Student: What surface does this minibinder cover on the putative N-acetyltransferase YycN, from Gammaproteobacteria?

Target: MNFTIIPIREEYIDSYWQALDSVAREQKYLAFLKGPPLEMTRDFVKQNLKGNWPHLIALHEEEVIGWCDISSLDRPVFAHIGSLGIGVRAAFRGLGVGKALLAEALKQAREKGLTRIELTVREHNKTARALYQQFGFVVEGIHKNAVCIDGRYENHLSMALLYA

Starting binder: MKFETFLEALEELAELIDNGDKDEAREAIEEIKENPPNPEPVKKDGPNEEDKSLLAKIFFKIERSEFLEEYADYLEELYEKASKQ

Predicted structure:
């Protein structure tokens, strides 16, 4: 399986949104339960690009199959922190796409001068947790009953990576 | 309502979210909903183009962090109003 990691460009925003919507509608991985409005997603991407925040996509045959972004509300006292979002379309999991996205995003975050990268992940998502631990993320907290889907409560973990 | 503009209100909300002040952030967004800045018939109706960027960033932050997710629909509504301006 061949894929390419690139910074997102405007021509790929619609495909990125479709990947985001697809993963969100699985209701297993993201706090999003469906894709956000397309135009709101477009503005989010444009702001990341304008602020030089990492926003990467994985392409297979010109289609976005995964993404990783690190972003901020850009408040001065938190300027050293990035919040990480990542996802891979179901058909393309288990092929190293998430690892490749994460590696490049974290490289760019370090080059940008960020010293703390944080994320949340559903407790049951052992594959993602193992991946994050491989890159040096550590658990900082557990948010019990953080989401309720179809009457079932699930916990989230807060994890962070600190650069020296 | 103490805020004169949506930008002031959204910047305060962003600060409260970043600080992790959950109860205060919830109160702030409820205040915005109940007493929106720039009410009709003032010259400006709702949020504007500058507010759209901050609304999108707040939306992605609250959805990603499980914080204030119950206000996602309201933030979408504000974003759509800003798009009309």
């Amino acid at each position: 399986m061949n894929f390419t990691i690139i910074p997102i460009r405007e021509e790929y925003i619609d495909s990125y949104w479709q990947a985001l919507d697809s993963v969100a509608r699985e209701q297993k991985y993201l706090a999003f339960l469906k894709g956000p409005p397309l135009e709101m997603t477009r503005d989010f991407v444009k702001q990341n690009l304008k602020g030089n925040w990492p926003h990467l996509i994985a392409l297979h045959e010109e289609e976005v199959i995964g993404w990783c972004d690190i972003s901020s509300l850009d408040r001065p006292v938190f300027a050293h922190i990035g919040s990480l979002g990542i996802g891979v379309r179901a058909a393309f999991r288990g092929l190293g796409v998430g690892k490749a996205l994460l590696a490049e995003a974290l490289k760019q975050a370090r080059e940008k001068g960020l010293t703390r990268i944080e994320l949340t992940v559903r407790e049951h998502n052992k594959t993602a947790r193992a991946l994050y631990q491989q890159f040096g993320f550590v658990v900082e907290g557990i948010h019990k009953n953080a989401v309720c889907i179809d009457g079932r409560y699930e916990n989230h973990l807060s994890m962070a990576l600190l650069y020296a | 309502m103490k805020f004169e503009t949506f930008l002031e209100a959204l910047e305060e909300l962003a600060e409260l979210i970043d600080n992790g002040d959950k109860d205060e952030a919830r109160e702030a967004i409820e205040e915005i909903k109940e007493n929106p800045p720039n009410p009709e018939p003032v010259k400006k109706d709702g949020p504007n183009e500058e507010d759209k960027s901050l609304l999108a960033k707040i939306f992605f932050k609250i959805e990603r962090s499980e914080f204030l997710e119950e206000y996602a629909d309201y933030l979408e509504e504000l974003y759509e109003k800003a798009s009309k301006q």

Tutor: It covers a largely nonpolar patch around target Phe32, Pro36, Met40 and Phe44, the loop bearing Leu73 and Arg75, and neighboring strands with Asp69, Thr120 and His156. The structures, and the binding verdicts drawn from them, are computed rather than measured. Each round makes substitutions in the baseline, the best binder so far.

Student: What happens with Glu66→Pro/Ala72→Gly?

Tutor: Computed binding is essentially unchanged, so the baseline stays. In the binder's loop, Pro66 gives up glutamate's hydrogen bond to target His156 but lies against target Thr120 and His143, perhaps an even trade. Binder position 72 has no lasting contact either way.

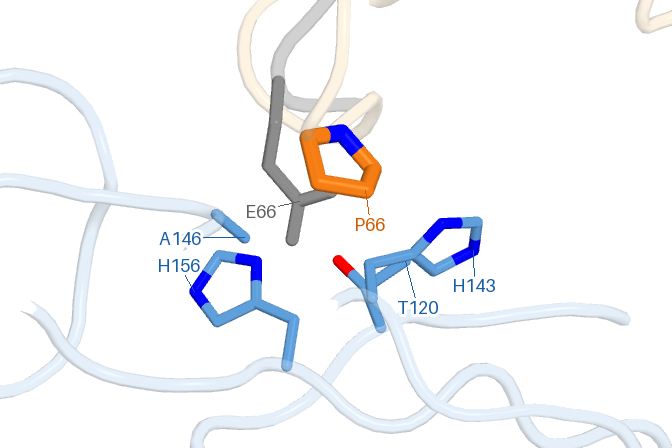
Glu66→Pro near target Thr120, His143 and His156, with the old side chain gray, the new one orange and target residues blue. Only one of the repeated predictions is pictured each time, with dashes for its possible hydrogen bonds; the text follows the consensus of the predictions, so the two can differ.

Student: And Phe60→Leu/Glu66→Met/Tyr79→Phe?

Tutor: That is a large predicted loss, with no reliable binding mode. In the baseline, binder Phe60 fills the nonpolar patch, Glu66 hydrogen-bonds to target His156, and Tyr79 hydrogen-bonds to target Asp43 and the Glu39 backbone. The substitutions remove a ring and both polar groups together, so the blame cannot be divided.

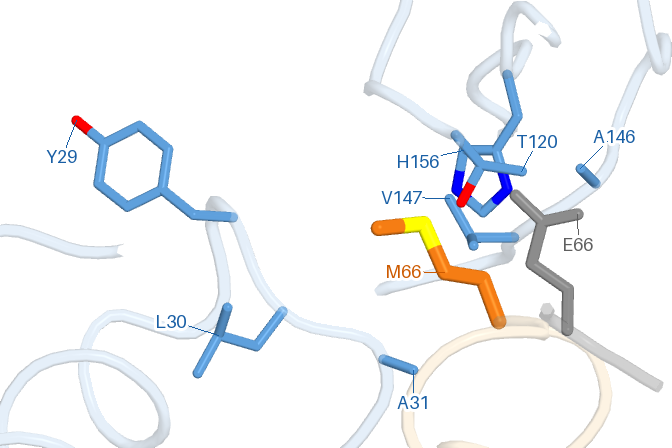
Glu66→Met near target Ala31, Thr120 and His156.

Student: How about Glu11→Gln/Lys57→Arg/Arg64→Leu?

Tutor: It ranks far lower and has no credible placement. Binder Glu11 only grazes target Arg75, and Lys57 rests against target Gln47 and Leu73. Binder Arg64 is the likeliest suspect, since leucine cannot reproduce its salt bridge to target Asp69 or its hydrogen bond to target Ser71.

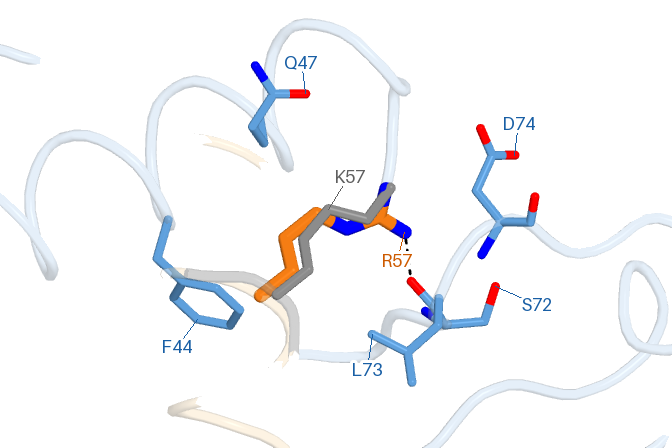
Lys57→Arg near target Gln47 and Leu73.

Student: What about Ile17→Leu/Phe60→Leu?

Tutor: Computed binding goes down sharply, leaving the complex uncertain. Binder Ile17, in helix 1, touches target Leu73, while Phe60, in helix 3, reaches target Phe32, Pro36, Met40, Thr41 and Phe44. Leucine may be too small to replace that broad ring, though the change at 17 could contribute.

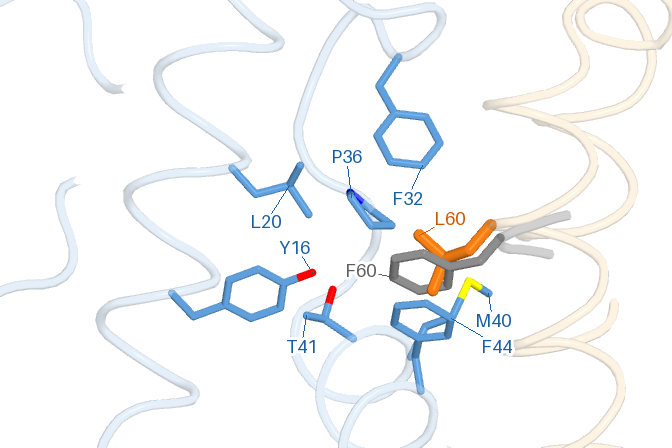
Phe60→Leu among target Phe32, Pro36, Met40 and Phe44.

Student: What does Lys61→Arg/Glu63→Thr do?

Tutor: It is expected to enhance affinity and becomes the baseline. Binder Arg61 still touches target Leu73, and Thr63 still touches target Phe32. Yet lysine's links to target Ser83 and Glu118 disappear, as does binder Glu15's salt bridge to target Arg75. The contacts do not explain this gain.

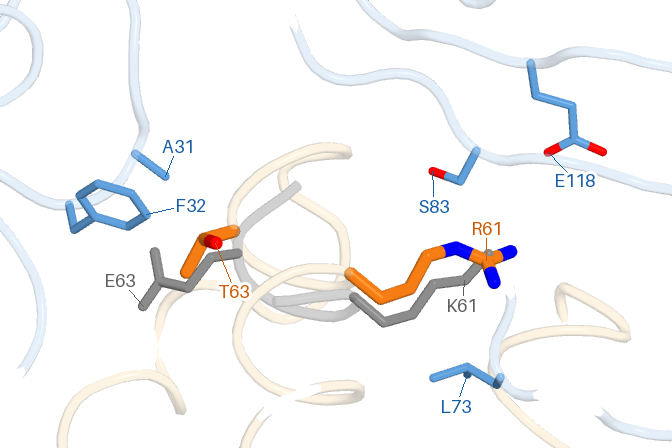
Lys61→Arg/Glu63→Thr near target Phe32, Leu73, Ser83 and Glu118.

Student: And Glu15→Asp/Glu69→Ala?

Tutor: This ranks higher, and both are kept. Binder Asp15 forms a salt bridge with target Arg75, which the longer glutamate was only brushing. Binder Ala69 gives up a marginal contact with target Ala146. The restored charge pair plausibly helps, although it is not tested alone.

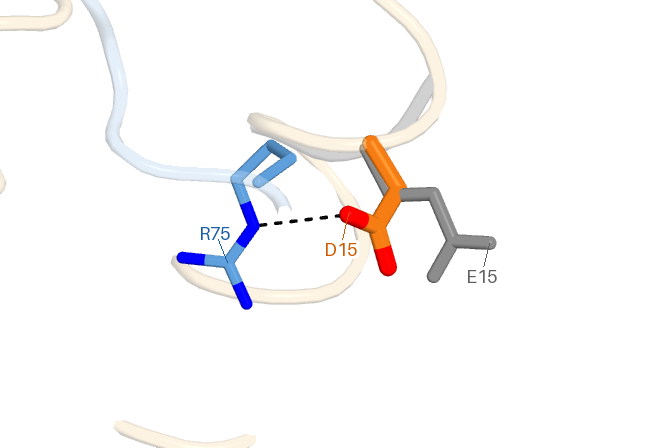
Glu15→Asp beside target Arg75.

Student: How does Lys52→Asn/Ala56→Leu/Phe60→Ala fare?

Tutor: It is computed to be strongly unfavorable, with no dependable arrangement. Binder Lys52 hardly meets target Asp43, but Ala56 sits against target Met40, and Phe60 against target Leu20, Pro36, Thr41 and Phe44. Removing the ring probably leaves a cavity, while leucine at 56 may crowd its neighbor.

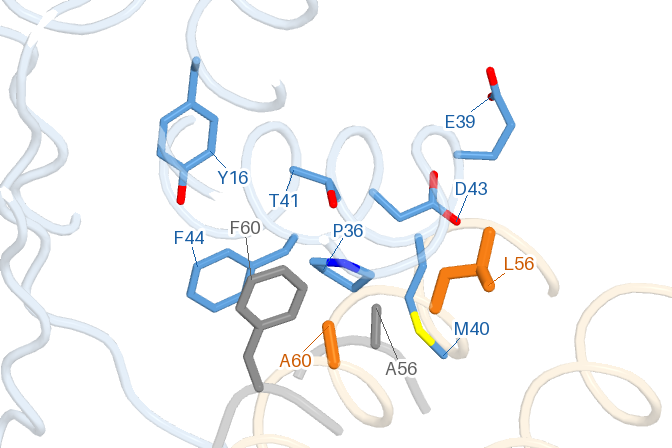
Phe60→Ala/Ala56→Leu laid onto the earlier design's pose, near target Pro36, Met40 and Phe44.

Student: What of Glu11→Arg/Tyr79→Phe?

Tutor: Computed binding falls steeply, and no trustworthy complex emerges. Binder Glu11 lies against target Arg75, so arginine could bring repulsion. In binder helix 4, Phe79 lacks the hydroxyl that lets tyrosine hydrogen-bond to target Asp43 and the Glu39 backbone. Either could be responsible.

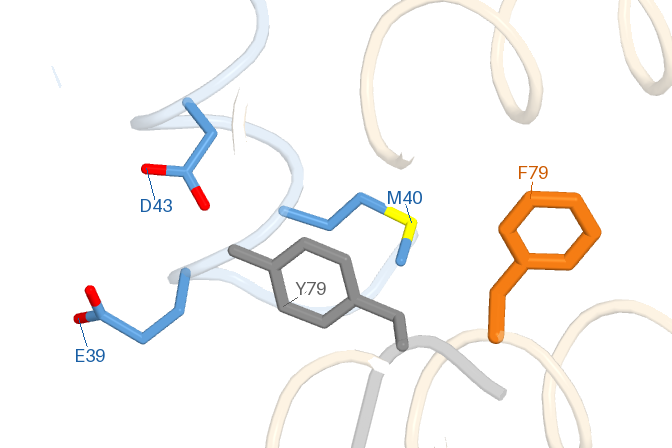
Tyr79→Phe near target Glu39, Met40 and Asp43.

Student: And Ala56→Phe/Arg64→Ser?

Tutor: The pair is expected to reduce affinity greatly, and its placement is unresolved. A ring may not fit where binder Ala56 meets target Met40. Serine is uncharged and probably too short to replace binder Arg64's links to target Asp69, Ser71 and the Ser83 backbone.

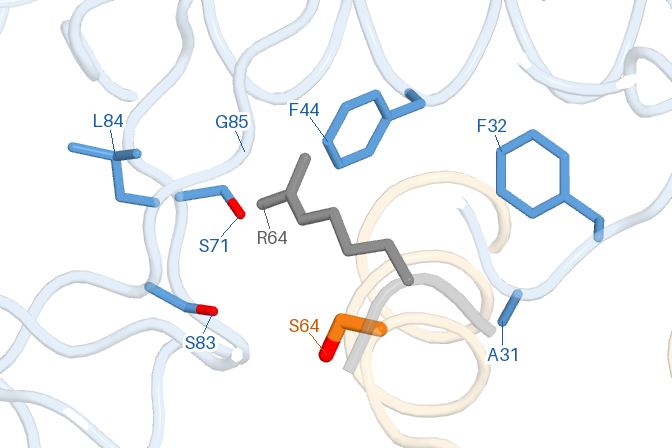
Arg64→Ser laid onto the earlier design's pose, near target Ser71, Ser83 and Gly85.

Student: What comes of Ala56→Pro/Glu76→Asp?

Tutor: A large predicted loss, without a convincing binding mode. Proline lacks a backbone amide hydrogen and could distort binder helix 3 where Ala56 meets target Met40. Aspartate also shortens binder residue 76, which rests on target Pro37, so the proline's share is uncertain.

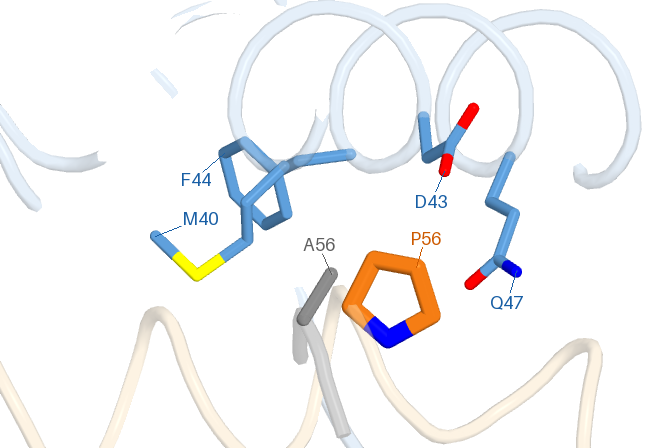
Ala56→Pro near target Met40, Asp43 and Phe44.

Student: How about Ala14→Val/Glu66→Lys?

Tutor: It ranks lower, so the baseline holds. Binder Val14 touches target Asp74 instead of Leu73 and Arg75. Binder Glu66 has a salt bridge to target Arg122 and a hydrogen bond to target His156 in this baseline. Lysine loses both and puts a positive charge near that arginine, a plausible penalty.

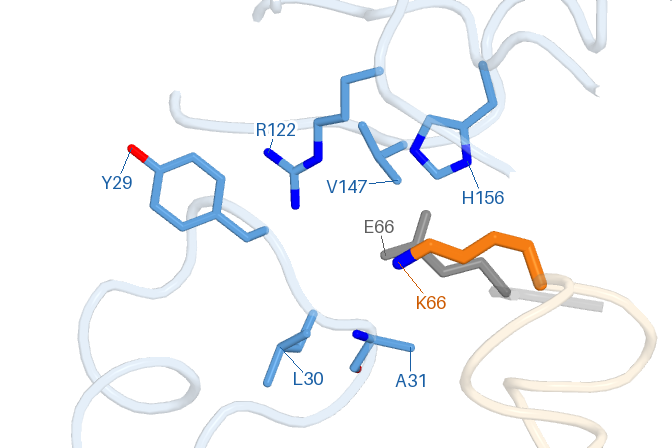
Glu66→Lys near target Ala31, Arg122 and His156.

Student: And Lys2→Gly/Glu49→Arg/Glu76→Ala?

Tutor: Computed binding goes up, and all three carry forward. Binder positions 2 and 49 stay clear of the target. Binder Ala76 keeps the contact with target Pro37, suggesting that it needs no charge, and binder Glu80 joins in. Binder Phe59 regains target Phe32, though Glu66 loses its bridge to target Arg122. No single substitution can take the credit.

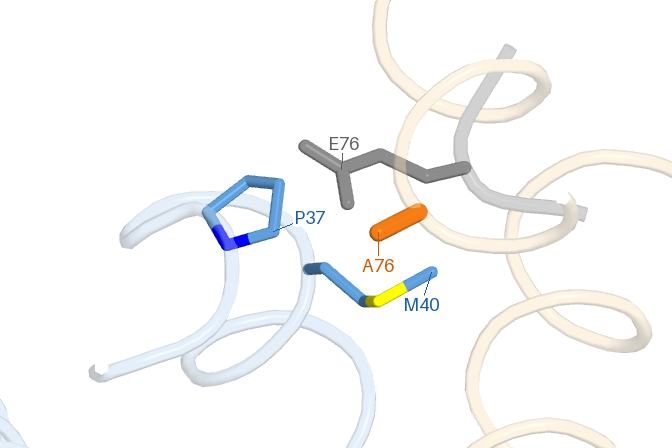
Glu76→Ala near target Pro37 and Met40.

Student: What happens with Ala56→Lys/Arg61→Ala?

Tutor: It ranks much lower. The binder settles differently, with its Lys56 leaving target Met40 to reach target Leu73 and the Ser72 backbone. Binder Ala61 no longer reaches target Leu73, and helix 1 loses contacts, including Asp15's salt bridge. A bulkier residue at 56 and a shorter one at 61 may both upset the fit.

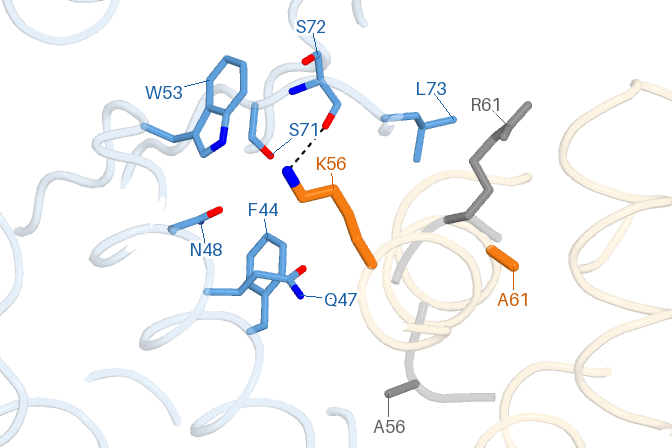
Ala56→Lys/Arg61→Ala with the old binder laid onto the new pose, near target Phe44, Ser72 and Leu73.

Student: And Phe60→Leu/Arg61→Ile/Ala76→Ile?

Tutor: These are computed to be very unfavorable. The binder moves, and its Leu60 retains only target Phe44 among the ring's partners. Binder Ile61 loses target Leu73, while Ile76 still meets target Pro37. This again suggests that leucine underfills the patch, though Arg61 is lost too.

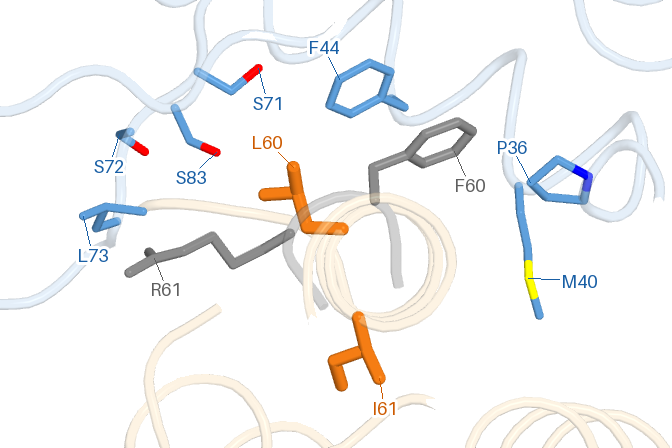
Phe60→Leu/Arg61→Ile near target Pro36, Phe44 and Leu73.

Student: What about Glu11→Ser/Phe59→Gln/Phe60→Gln?

Tutor: Expected affinity drops heavily, and the binder finds no clear position. Its Glu11 only skims target Arg75, but Phe59 covers target Phe32, Pro36 and Met40 alongside Phe60. Polar amides are probably poor replacements for rings on this greasy surface.

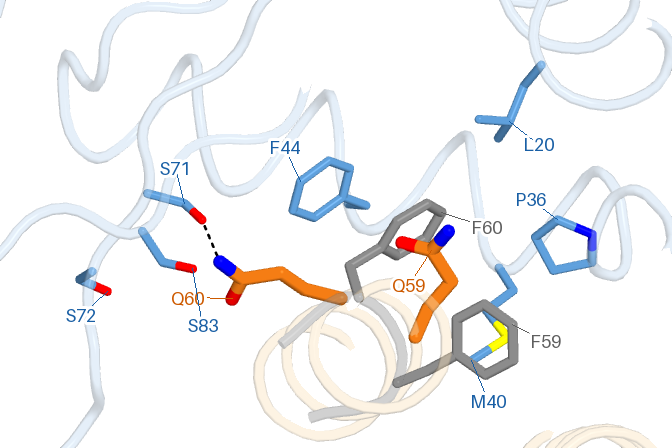
Phe60→Gln/Phe59→Gln near target Pro36, Met40 and Phe44.

Student: How does Glu66→Pro/Phe67→Glu do?

Tutor: It is a predicted gain and becomes the baseline. Binder Pro66 lies against target Thr120, His143 and His156, where glutamate touched only His156. Binder Glu67 hydrogen-bonds to target His143, whereas phenylalanine had no lasting partner. Pro66 brought no gain in the first round, so Glu67 or the combination may matter, but the rest of the binder also differs now.

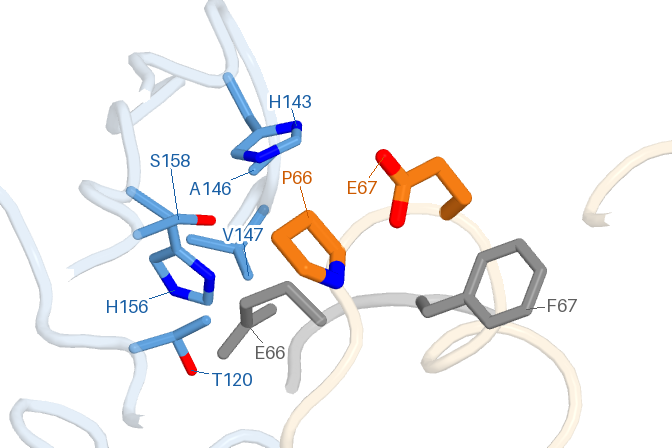
Glu66→Pro/Phe67→Glu near target Thr120, His143 and His156.

Student: And Phe3→Pro/Ile17→Val?

Tutor: It ranks about level, so neither is kept. Binder position 3 stays off the interface, and Val17 preserves the contact with target Leu73, suggesting that a smaller branched side chain suffices.

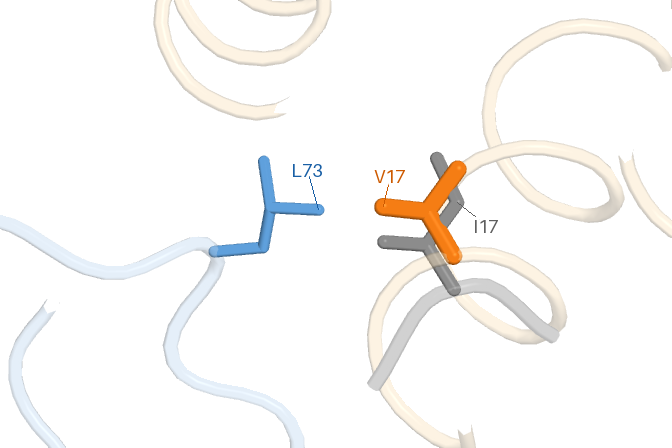
Ile17→Val beside target Leu73.

Student: Which design is best overall?

Tutor: The baseline carrying Lys2→Gly/Glu15→Asp/Glu49→Arg/Lys61→Arg/Glu63→Thr/Glu66→Pro/Phe67→Glu/Glu69→Ala/Glu76→Ala. It ranks far higher than the start, and its interface is predicted with confidence.

Final binder: MGFETFLEALEELADLIDNGDKDEAREAIEEIKENPPNPEPVKKDGPNREDKSLLAKIFFRITRSPELAEYADYLAELYEKASKQ

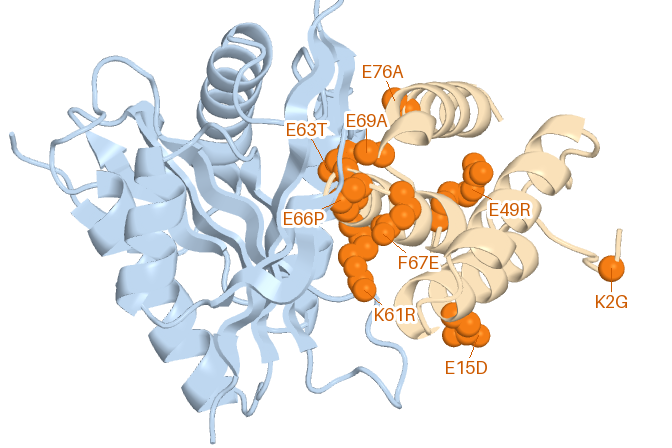
The whole final complex, with the target pale blue, the binder pale orange and side chains that differ from the start as orange spheres.

Student: So what does this target want from a binder?

Tutor: The predictions favor aromatic rings at binder 59 and 60 over the nonpolar patch, with a small alanine at 56 against target Met40. They favor binder Arg64 pairing with target Asp69, and binder Tyr79 hydrogen-bonding to target Glu39 and Asp43.

Around that center, they favor an acid at binder 15 for target Arg75, and a branched nonpolar residue at 17 and a long side chain at 61 for target Leu73. Binder Pro66 with Glu67 suits the target's histidines, and alanine at 76 is enough for target Pro37.

Avoid shrinking binder Phe60, putting bulk or proline at 56, removing Arg64's charge or Tyr79's hydroxyl, or placing positive charge near target Arg75 or Arg122. Since the substitutions all come in groups, each preference is an inference, best supported where it recurs, as at binder 56 and 60.